Biochemist: The target is the HigA-family addiction module antidote protein from Rhizobium rosettiformans: MSDFPPVHPGEVLIGDFLKPLGLSQKVLAKALCISQTHISDVVNGRRAISAETALRLSRYFGTTAEFWIGMQATYELELARDHYQHIIDAEVKPCIA

The starting antibody Fv is: VH: EVQLVESGGGLVQPGGSLRLSCAASEFTLEKDVMSWVRQAPGKGLEWVSVIFLRGFTRYADSVKGRFTISRDNSKNTLYLQMNSLRAEDTGVYYCARLEKLAFDYWGQGTLVTVSS VL: DIQMTQSPSSLSASVGDRVTITCQASQDVDNALNWYQQKPGKAPKLLIFDATSLQTGVPSRFSASGSGTDFTFTISSLQPEDIATYYCHQGFNIIGTFGQGTRLEIK

Computed backbone of the complex, before any changes:
Amino acid sequence: MSDFPPVHPGEVLIGDFLKPLGLSQKVLAKALCISQTHISDVVNGRRAISAETALRLSRYFGTTAEFWIGMQATYELELARDHYQHIIDAEVKPCIA
Amino acid sequence: EVQLVESGGGLVQPGGSLRLSCAASEFTLEKDVMSWVRQAPGKGLEWVSVIFLRGFTRYADSVKGRFTISRDNSKNTLYLQMNSLRAEDTGVYYCARLEKLAFDYWGQGTLVTVSS
Amino acid sequence: DIQMTQSPSSLSASVGDRVTITCQASQDVDNALNWYQQKPGKAPKLLIFDATSLQTGVPSRFSASGSGTDFTFTISSLQPEDIATYYCHQGFNIIGTFGQGTRLEIK
């Protein structure tokens, strides 16, 4: 179990990009050509960053798309570990070499 | 008080290189989005490059592949490495902080002259 | 690229006059439009950000309006110290682009 809660990529978007720039979710949504509701859901952790959204973010901010997708995948894996790891350990036995 | 002080400008031949520095006092560059903006003699302002908190960068098309923005957080200093310099790169180079999508703090500038 | 067109390119006015400068964006930049003052030999100084917001310490005779593509900058009563070149700047794509500048002179 991780000692820290998993970080949703929306937390990184708001903390490392929106707040330092003073960039509103409204302006970001307009710049990315997606809905403001979509951005709000990502920022609040209700929506995953899709491959398409990662590409839009990477073009706007100059990141890689892999930066966003990697964080999303890590978040989902850490959540799954927290919920299912001990169940999986009980149900699935390692393949013995 | 917050100060940004550029240095490293000078006279250089076409094809040469120069490294500009921007030292910050009274605030930490690591936590800000920082940029270089230039101004050719008697002309308007042109952004050159930007560096974000996590080190991602963007460049104007006119300098892409030739200029590299970086920072050294231990020295609280922003850099612009300029390679393959051309006459049209001549101008005053400012470092500036980007906040609320505006350049709210500027250094005094350093002059770069590219001529034979 | 988003192009910014300022009008006029130069302007002469008397102390006490109302001065107006316009800026037009080639596409919608929402409220991400800023105004700077640059005096000869000096760095630019931010006057107005977010289309209409006055930067701290800037005199109230400076104001601005607009959104989207059409923006206006106003000095309500020109003072001798306002001799400068004025630039608009869109920050919509973060770094943005500057207008070509408006040189303001006192008659």
């Amino acid at each position: 179990m991780s000692d820290f809660p998993p970080v949703h990529p929306g937390e990184v978007l708001i903390g490392d990009f929106l707040k330092p720039l003073g960039l509103s979710q409204k302006v970001l949504a307009k710049a990315l050509c997606i809905s403001q509701t979509h951005i709000s859901d990502v920022v609040n952790g209700r929506r995953a960053i899709s491959a398409e959204t990662a590409l839009r973010l990477s073009r706007y901010f100059g990141t890689t798309a892999e930066f966003w997708i990697g964080m999303q995948a890590t978040y989902e894996l850490e959540l799954a570990r927290d919920h299912y790891q001990h169940i999986i350990d009980a149900e699935v036995k390692p393949c013995i070499a | 008080e917050v100060q940004l002080v550029e240095s490293g400008g000078g006279l250089v031949q076409p094809g040469g290189s120069l490294r500009l520095s921007c030292a910050a006092s009274e605030f930490t560059l690591e936590k800000d989005v920082m940029s270089w903006v230039r101004q050719a003699p008697g002309k308007g302002l042109e952004w050159v490059s930007v560096i974000f908190l996590r080190g991602f960068t963007r460049y104007a098309d006119s300098v892409k592949g030739r200029f590299t923005i970086s920072r050294d957080n231990s020295k609280n200093t922003l850099y612009l490495q300029m390679n393959s310099l051309r006459a049209e790169d001549t101008g005053v180079y400012y470092c500036a902080r980007l906040e609320k999508l505006a350049f709210d703090y500027w250094g005094q500038g350093t002059l770069v002259t590219v001529s034979s | 690229d988003i192009q910014m067109t300022q009008s006029p390119s130069s302007l002469s006015a008397s102390v006490g006059d109302r001065v107006t400068i316009t800026c037009q964006a080639s596409q919608d930049v929402d409220n991400a439009l800023n105004w700077y003052q640059q005096k000869p030999g000096k760095a630019p100084k931010l006057l107005i950000f977010d289309a209409t917001s006055l930067q701290t310490g800037v005199p109230s005779r400076f104001s601005a309006s607009g959104s989207g593509t059409d923006f206006t900058f106003t000095i309500s009563s020109l003072q001798p110290e306002d001799i400068a070149t004025y630039y608009c700047h869109q920050g919509f794509n973060i770094i943005g682009t500057f207008g070509q500048g408006t040189r303001l002179e006192i008659k």

Structural biologist: Every structure and effect here is computed from a prediction of the interface, not measured.

Biochemist: Numbering each chain sequentially, with H: and L: for the antibody and no prefix for the target, what does L:N93T do?

Structural biologist: L:Asn93 only grazes Tyr60, and the mutation is predicted to be tolerated. Threonine is just as peripheral. Elsewhere, H:Phe52 loses Leu21 and H:Arg58 its hydrogen bond to the Tyr60 backbone, at no evident cost. The starting design stays.

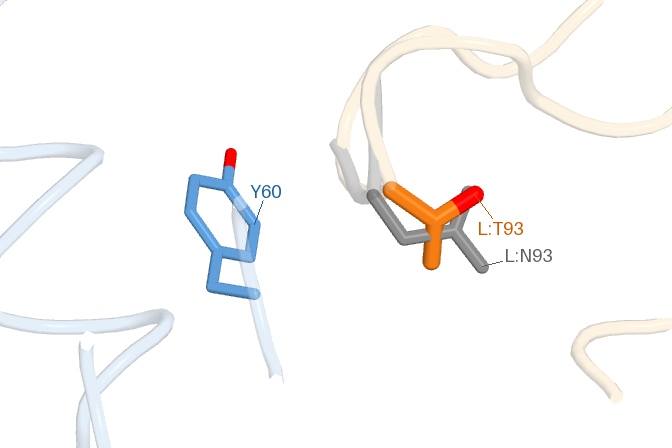
L:N93T beside Tyr60, with the old side chain gray, the new one orange and the target blue. Dashes in these pictures mark polar contacts in a single prediction; the text follows the consensus of the predictions, so the two can differ.

Biochemist: What about L:F92Y?

Structural biologist: L:Phe92 lies against Val27, Lys30 and Ala31 on a target helix, and its backbone hydrogen-bonds to Tyr60. Predicted affinity decreases sharply, and no reliable binding mode emerges. Tyrosine adds only a hydroxyl, so perhaps this spot lacks the room or a polar partner for it.

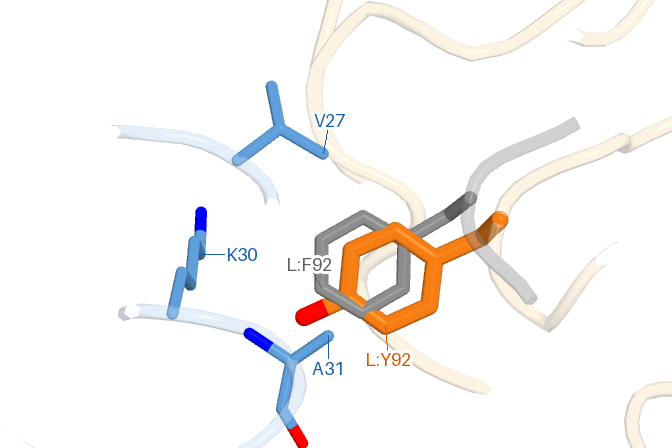
L:F92Y with Val27, Lys30 and Ala31.

Biochemist: And H:F56M/R58N with L:F92S/I94V?

Structural biologist: H:Phe56 covers Phe17, Gly62, Thr63 and Phe67, while H:Arg58 meets Gly62 and the Tyr60 backbone. L:Phe92 sits on its helix, and L:Ile94 touches Leu21, Tyr60 and Phe61. The set is predicted to be severely damaging, leaving the placement uncertain. Every side chain shrinks, probably removing too much packing, but the blame cannot be divided.

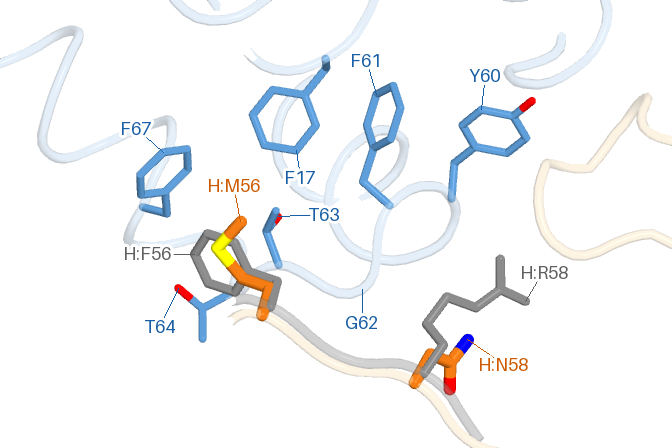
H:F56M/R58N, laid onto the earlier pose, near Phe17, Tyr60, Gly62 and Phe67.

Biochemist: How does H:R58L/L101Y with L:F92Y fare?

Structural biologist: H:Arg58 and L:Phe92 both hydrogen-bond to Tyr60. H:Leu101 rests on Leu23 and bonds to Leu21, backbone to backbone. This trial is computed to be highly unfavorable, with no dependable complex. L:F92Y did that alone, so we learn little about the other mutations.

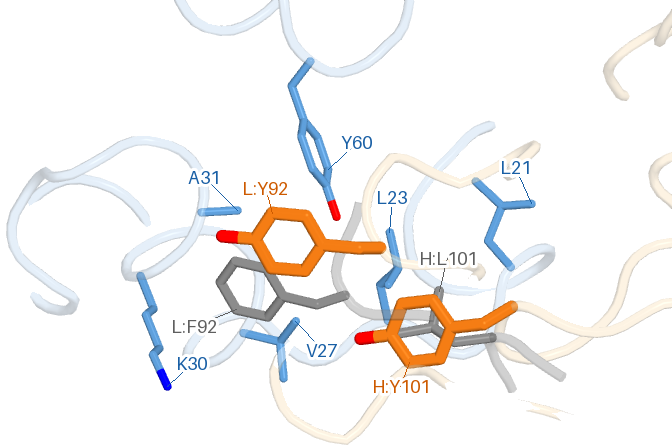
L:F92Y and H:L101Y among Leu21, Leu23, Val27 and Tyr60.

Biochemist: What happens with H:L53I?

Structural biologist: H:Leu53 leans on Pro20. Predicted affinity is essentially unchanged. Isoleucine keeps that contact, suggesting that either branching pattern suits the proline ring. The mutation is not carried forward.

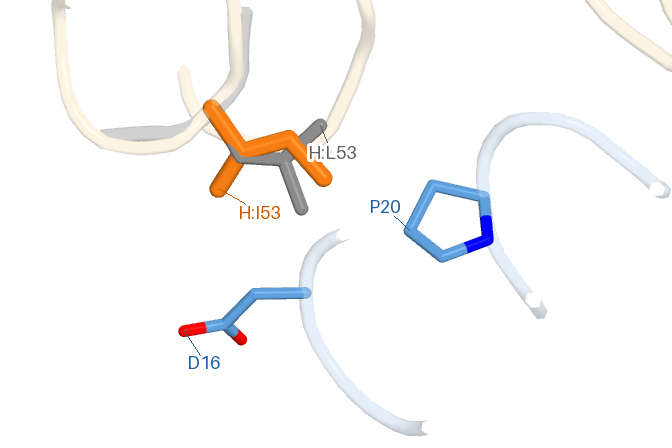
H:L53I near Asp16 and Pro20.

Biochemist: And H:E99A?

Structural biologist: H:Glu99 just brushes Pro20 and Leu21. The mutation is predicted to be advantageous, giving the best design so far. Alanine touches them just as lightly, so contacts don't explain the gain. Removing a charge beside a nonpolar patch may help, since charged groups are costly to strip of water.

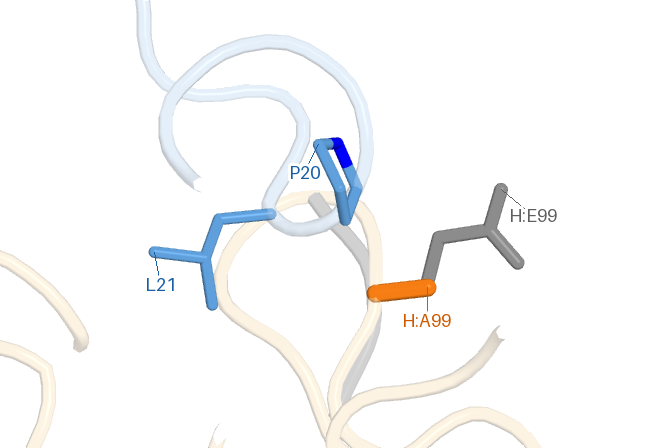
H:E99A beside Pro20 and Leu21.

Biochemist: From there, what does H:V33I/T57Y/A99L/L101V do?

Structural biologist: H:Val33 and H:Leu101 both engage Leu21, H:Ala99 skims it, and H:Thr57 has a glancing contact with Gly62. Predicted affinity decreases steeply, and the antibody finds no convincing position. Reshaping so much around Leu21 may spoil a close fit, though no mutation is isolated.

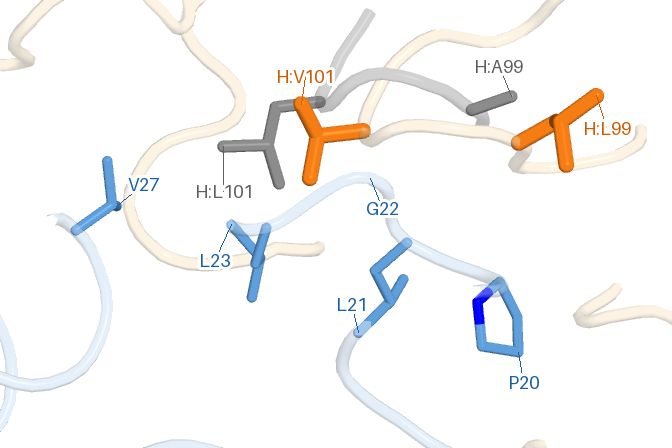
H:A99L/L101V around Pro20, Leu21 and Leu23.

Biochemist: What about H:F52L/R58Q with L:V29I?

Structural biologist: H:Phe52 contacts Leu21 and Phe61, H:Arg58 reaches Gly62 and the Tyr60 backbone, and L:Val29 has no lasting target contact. The combination is computed to be favorable and becomes the best design so far.

H:Leu52 now nestles against Phe17 and Phe61. H:Gln58 hydrogen-bonds to the backbones of both Tyr60 and Phe61, while L:Ile29 stays off the target. An amide can donate and accept hydrogen bonds, which plausibly suits exposed backbone, but the credit belongs to the whole set.

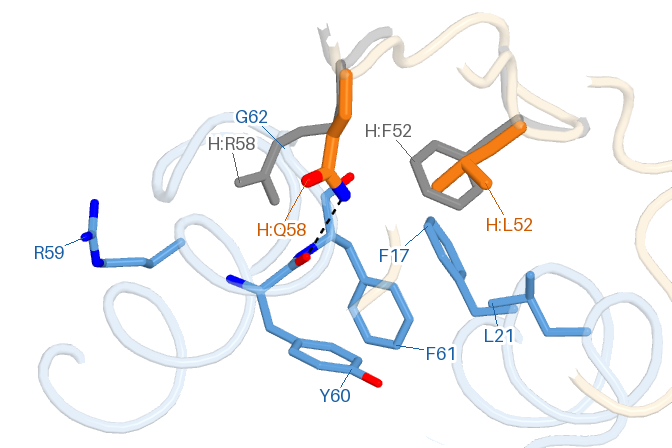
H:F52L/R58Q with Phe17, Tyr60, Phe61 and Gly62.

Biochemist: How about H:V33Y?

Structural biologist: H:Val33 now touches Pro20 and Leu21. The mutation is predicted to be very damaging. Tyrosine retains both and adds a hydrogen bond to the Asp16 backbone, but H:Leu52 and H:Phe56 lose Phe17, and H:Leu101 loses its packing against Leu21. The larger ring probably pushes its neighbors off the target, costing more than the new bond repays.

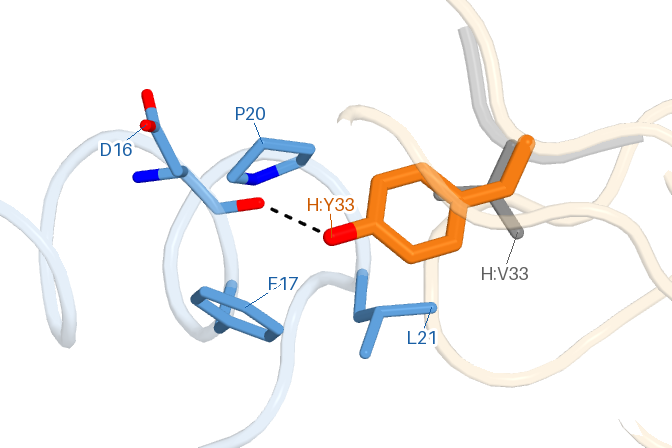
H:V33Y near Asp16, Phe17, Pro20 and Leu21.

Biochemist: And H:L52V/L53W/K100L with L:N93W?

Structural biologist: H:Leu52 meets Phe17 and Phe61, and H:Leu53 meets Asp16 and Pro20. H:Lys100 shares a backbone hydrogen bond with Leu21, and L:Asn93 grazes Tyr60. Predicted affinity decreases greatly, without a trustworthy arrangement to inspect. The tryptophans might crowd the interface, or valine might fall short of the phenylalanines.

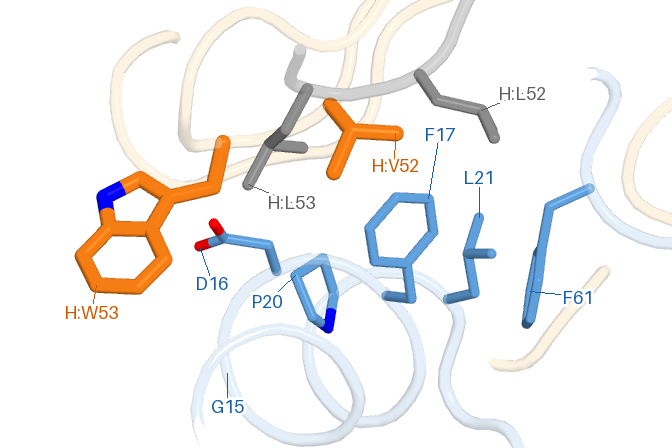
H:L52V/L53W with Asp16, Phe17, Pro20 and Phe61.

Biochemist: What comes of H:L98E/L101F with L:D28Y/I94F?

Structural biologist: H:Leu98, H:Leu101 and L:Ile94 gather around Leu21, while L:Asp28 forms a salt bridge with Lys30. The result is computed to be strongly unfavorable, and the binding mode is unresolved. Placing a charge and bulky rings around Leu21 could be responsible, as could giving up the salt bridge.

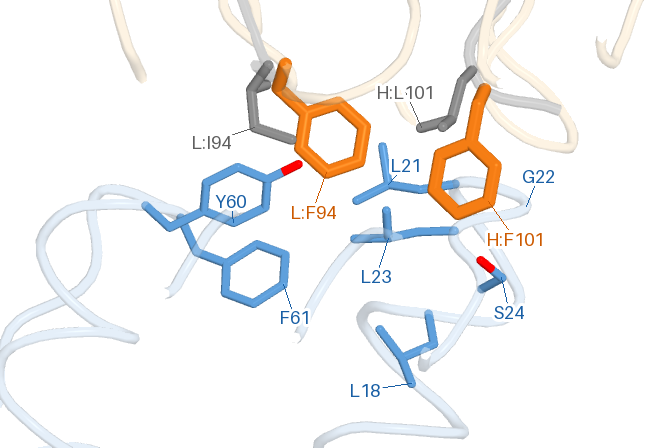
H:L101F and L:I94F, laid onto the earlier pose, near Leu21, Leu23, Tyr60 and Phe61.

Biochemist: And H:L52E/L53Y/Q58D with L:I94Y?

Structural biologist: H:Leu52, H:Gln58 and L:Ile94 all touch Phe61, and H:Leu53 lies against Asp16 and Pro20. These mutations are predicted to be heavily damaging, with no credible docking. Carboxylates would be poorly suited to aromatic rings and backbone carbonyls, although the added tyrosines may also contribute.

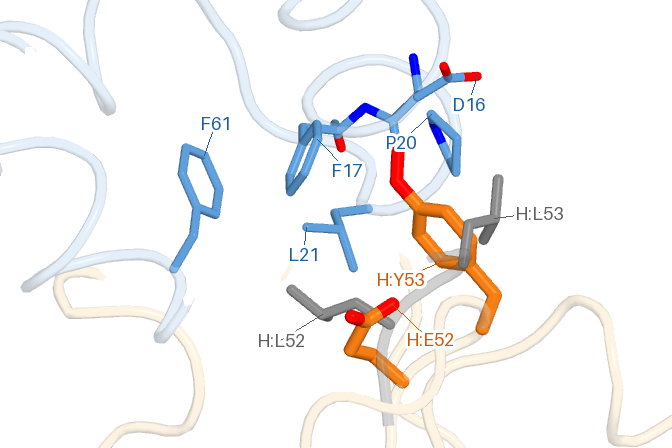
H:L52E/L53Y near Asp16, Phe17, Pro20 and Phe61.

Biochemist: What does H:R54Y with L:N93D/I95R do?

Structural biologist: H:Arg54 makes a salt bridge with Asp16 and touches Phe67. L:Asn93 is marginal, and L:Ile95 makes no consistent target contact. Predicted affinity decreases, so the set is dropped.

H:Tyr54 spreads over Val12, Asp16, Phe17 and Phe67 and hydrogen-bonds to Asp16. The new light-chain residues add no contacts, while L:Asp28 and L:Asp30 lose packing against Lys30 and Lys26, respectively. The cost may therefore lie in the light chain, but this trial cannot establish that.

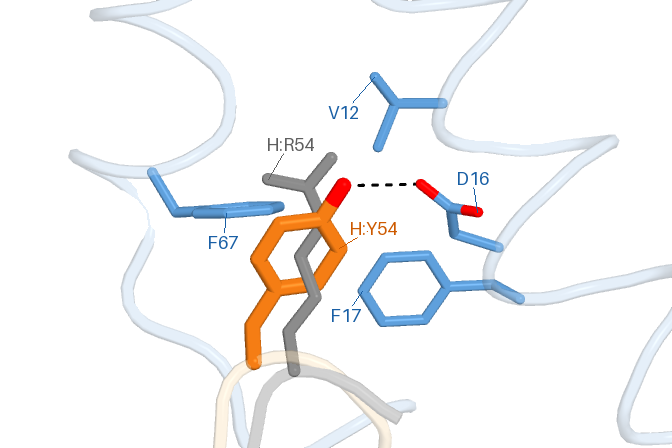
H:R54Y with Val12, Asp16, Phe17 and Phe67.

Biochemist: What about H:F56L/L98N with L:D30P?

Structural biologist: H:Phe56 spans Phe17, Gly62, Thr63 and Phe67, and H:Leu98 touches Leu21. L:Asp30 contacts Val27 and forms salt bridges with Lys26 and Lys30. The trial is computed to be deeply unfavorable. The antibody shifts, H:Leu56 ends up at Val7, and H:Asn98 and L:Pro30 hold no stable contact. H:Leu52 also leaves Phe17 and Phe61. Weakening several anchors together probably unseats it.

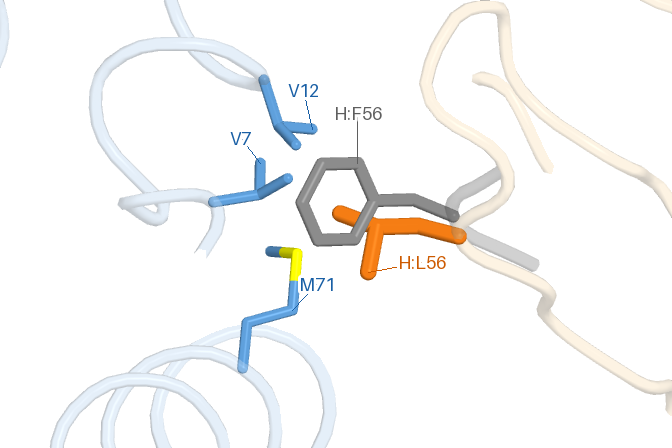
H:F56L near Val7, Val12 and Met71, with the earlier binder laid onto the variant's pose.

Biochemist: How does H:D32N/R54Y/L98V with L:G91L fare?

Structural biologist: H:Arg54 pairs with Asp16 and touches Phe67, and H:Leu98 contacts Leu21. Neither H:Asp32 nor L:Gly91 steadily engages the target. Predicted affinity increases, making this the best design so far.

H:Tyr54 again covers Val12, Phe17 and Phe67 while hydrogen-bonding to Asp16. H:Val98 keeps Leu21, L:Leu91 brushes Tyr60, and H:Asn32 stays clear. The gain comes despite losses, including H:Lys100's backbone bond to Leu21. Tyrosine's broader coverage may help, but it makes the same contacts in an unfavorable set, so its companions evidently matter.

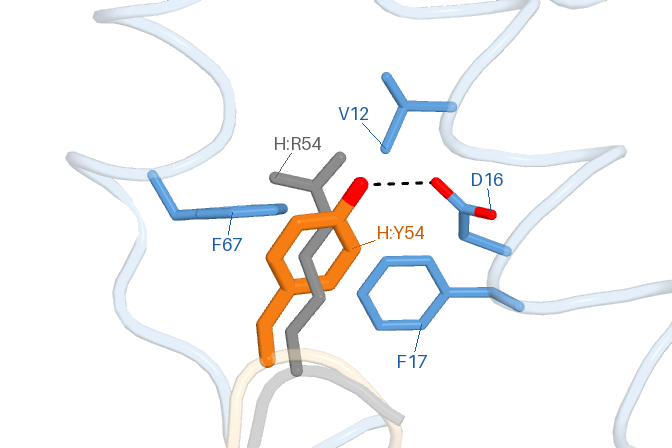
H:R54Y among Val12, Asp16, Phe17 and Phe67.

Biochemist: And L:A32V/T52S/N93D?

Structural biologist: L:Ala32 and L:Thr52 have no persistent target contact, and L:Asn93 skims Tyr60. The set is predicted to be tolerated, with no clear gain, and is not kept. L:Val32 reaches Val27 and H:Lys100 regains its backbone bond, but H:Gln58 loses its bond to Tyr60, so the changes may cancel. L:N93D appears harmless here, which points tentatively to L:I95R in the earlier trial combining them.

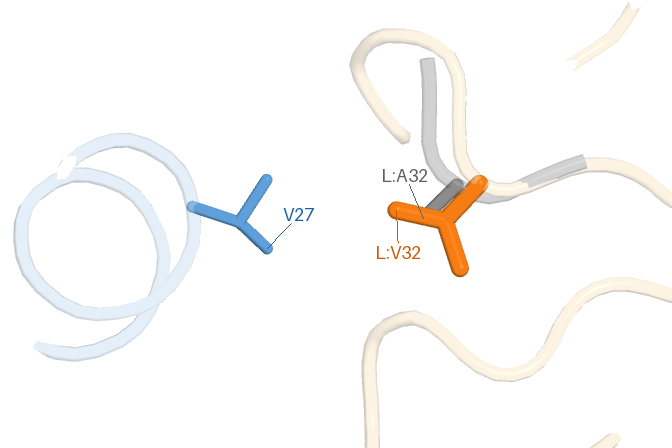
L:A32V beside Val27.

Biochemist: Which design is best overall?

Structural biologist: The one carrying H:D32N/F52L/R54Y/R58Q/L98V/E99A and L:V29I/G91L. Its interface is confidently modelled, and its predicted affinity is far above the starting design's: VH: EVQLVESGGGLVQPGGSLRLSCAASEFTLEKNVMSWVRQAPGKGLEWVSVILLYGFTQYADSVKGRFTISRDNSKNTLYLQMNSLRAEDTGVYYCARVAKLAFDYWGQGTLVTVSS VL: DIQMTQSPSSLSASVGDRVTITCQASQDIDNALNWYQQKPGKAPKLLIFDATSLQTGVPSRFSASGSGTDFTFTISSLQPEDIATYYCHQLFNIIGTFGQGTRLEIK

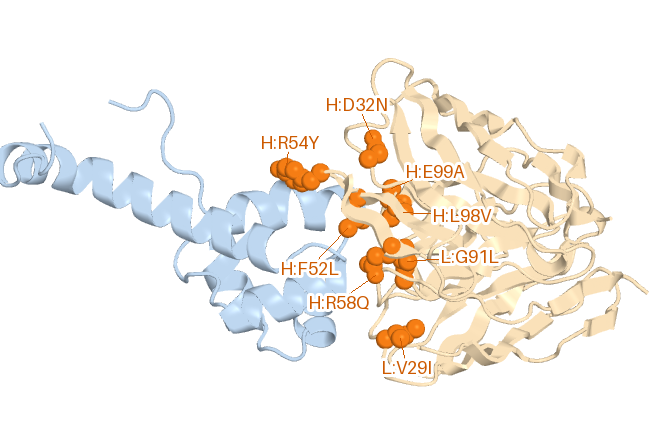
The final complex, with the target pale blue, the binder pale orange and side chains differing from the start as orange spheres.

Biochemist: So what does this target want from a binder?

Structural biologist: The predictions favor compact nonpolar side chains around Pro20, Leu21 and Leu23: H:Val33, leucine or isoleucine at H:53, H:Val98, H:Leu101 and L:Ile94, with alanine rather than glutamate at H:99. The aromatic patch of Phe17, Phe61 and Phe67 is served by H:Leu52, H:Tyr54 and H:Phe56, and the Val27 helix by L:Phe92.

Polar groups belong where they have partners: the H:Tyr54 hydroxyl at Asp16, H:Gln58 at the Tyr60 and Phe61 backbone, and L:Asp28 and L:Asp30 at the Lys26 and Lys30 pair. Several of these preferences rest on grouped mutations or retained contacts, so they are less certain.

The clearest things to avoid are tyrosines at H:33 and L:92, each predicted to be very damaging alone. More tentatively, the predictions disfavor charges against the nonpolar patches, extra bulk around Leu21 and shrinking several anchors at once.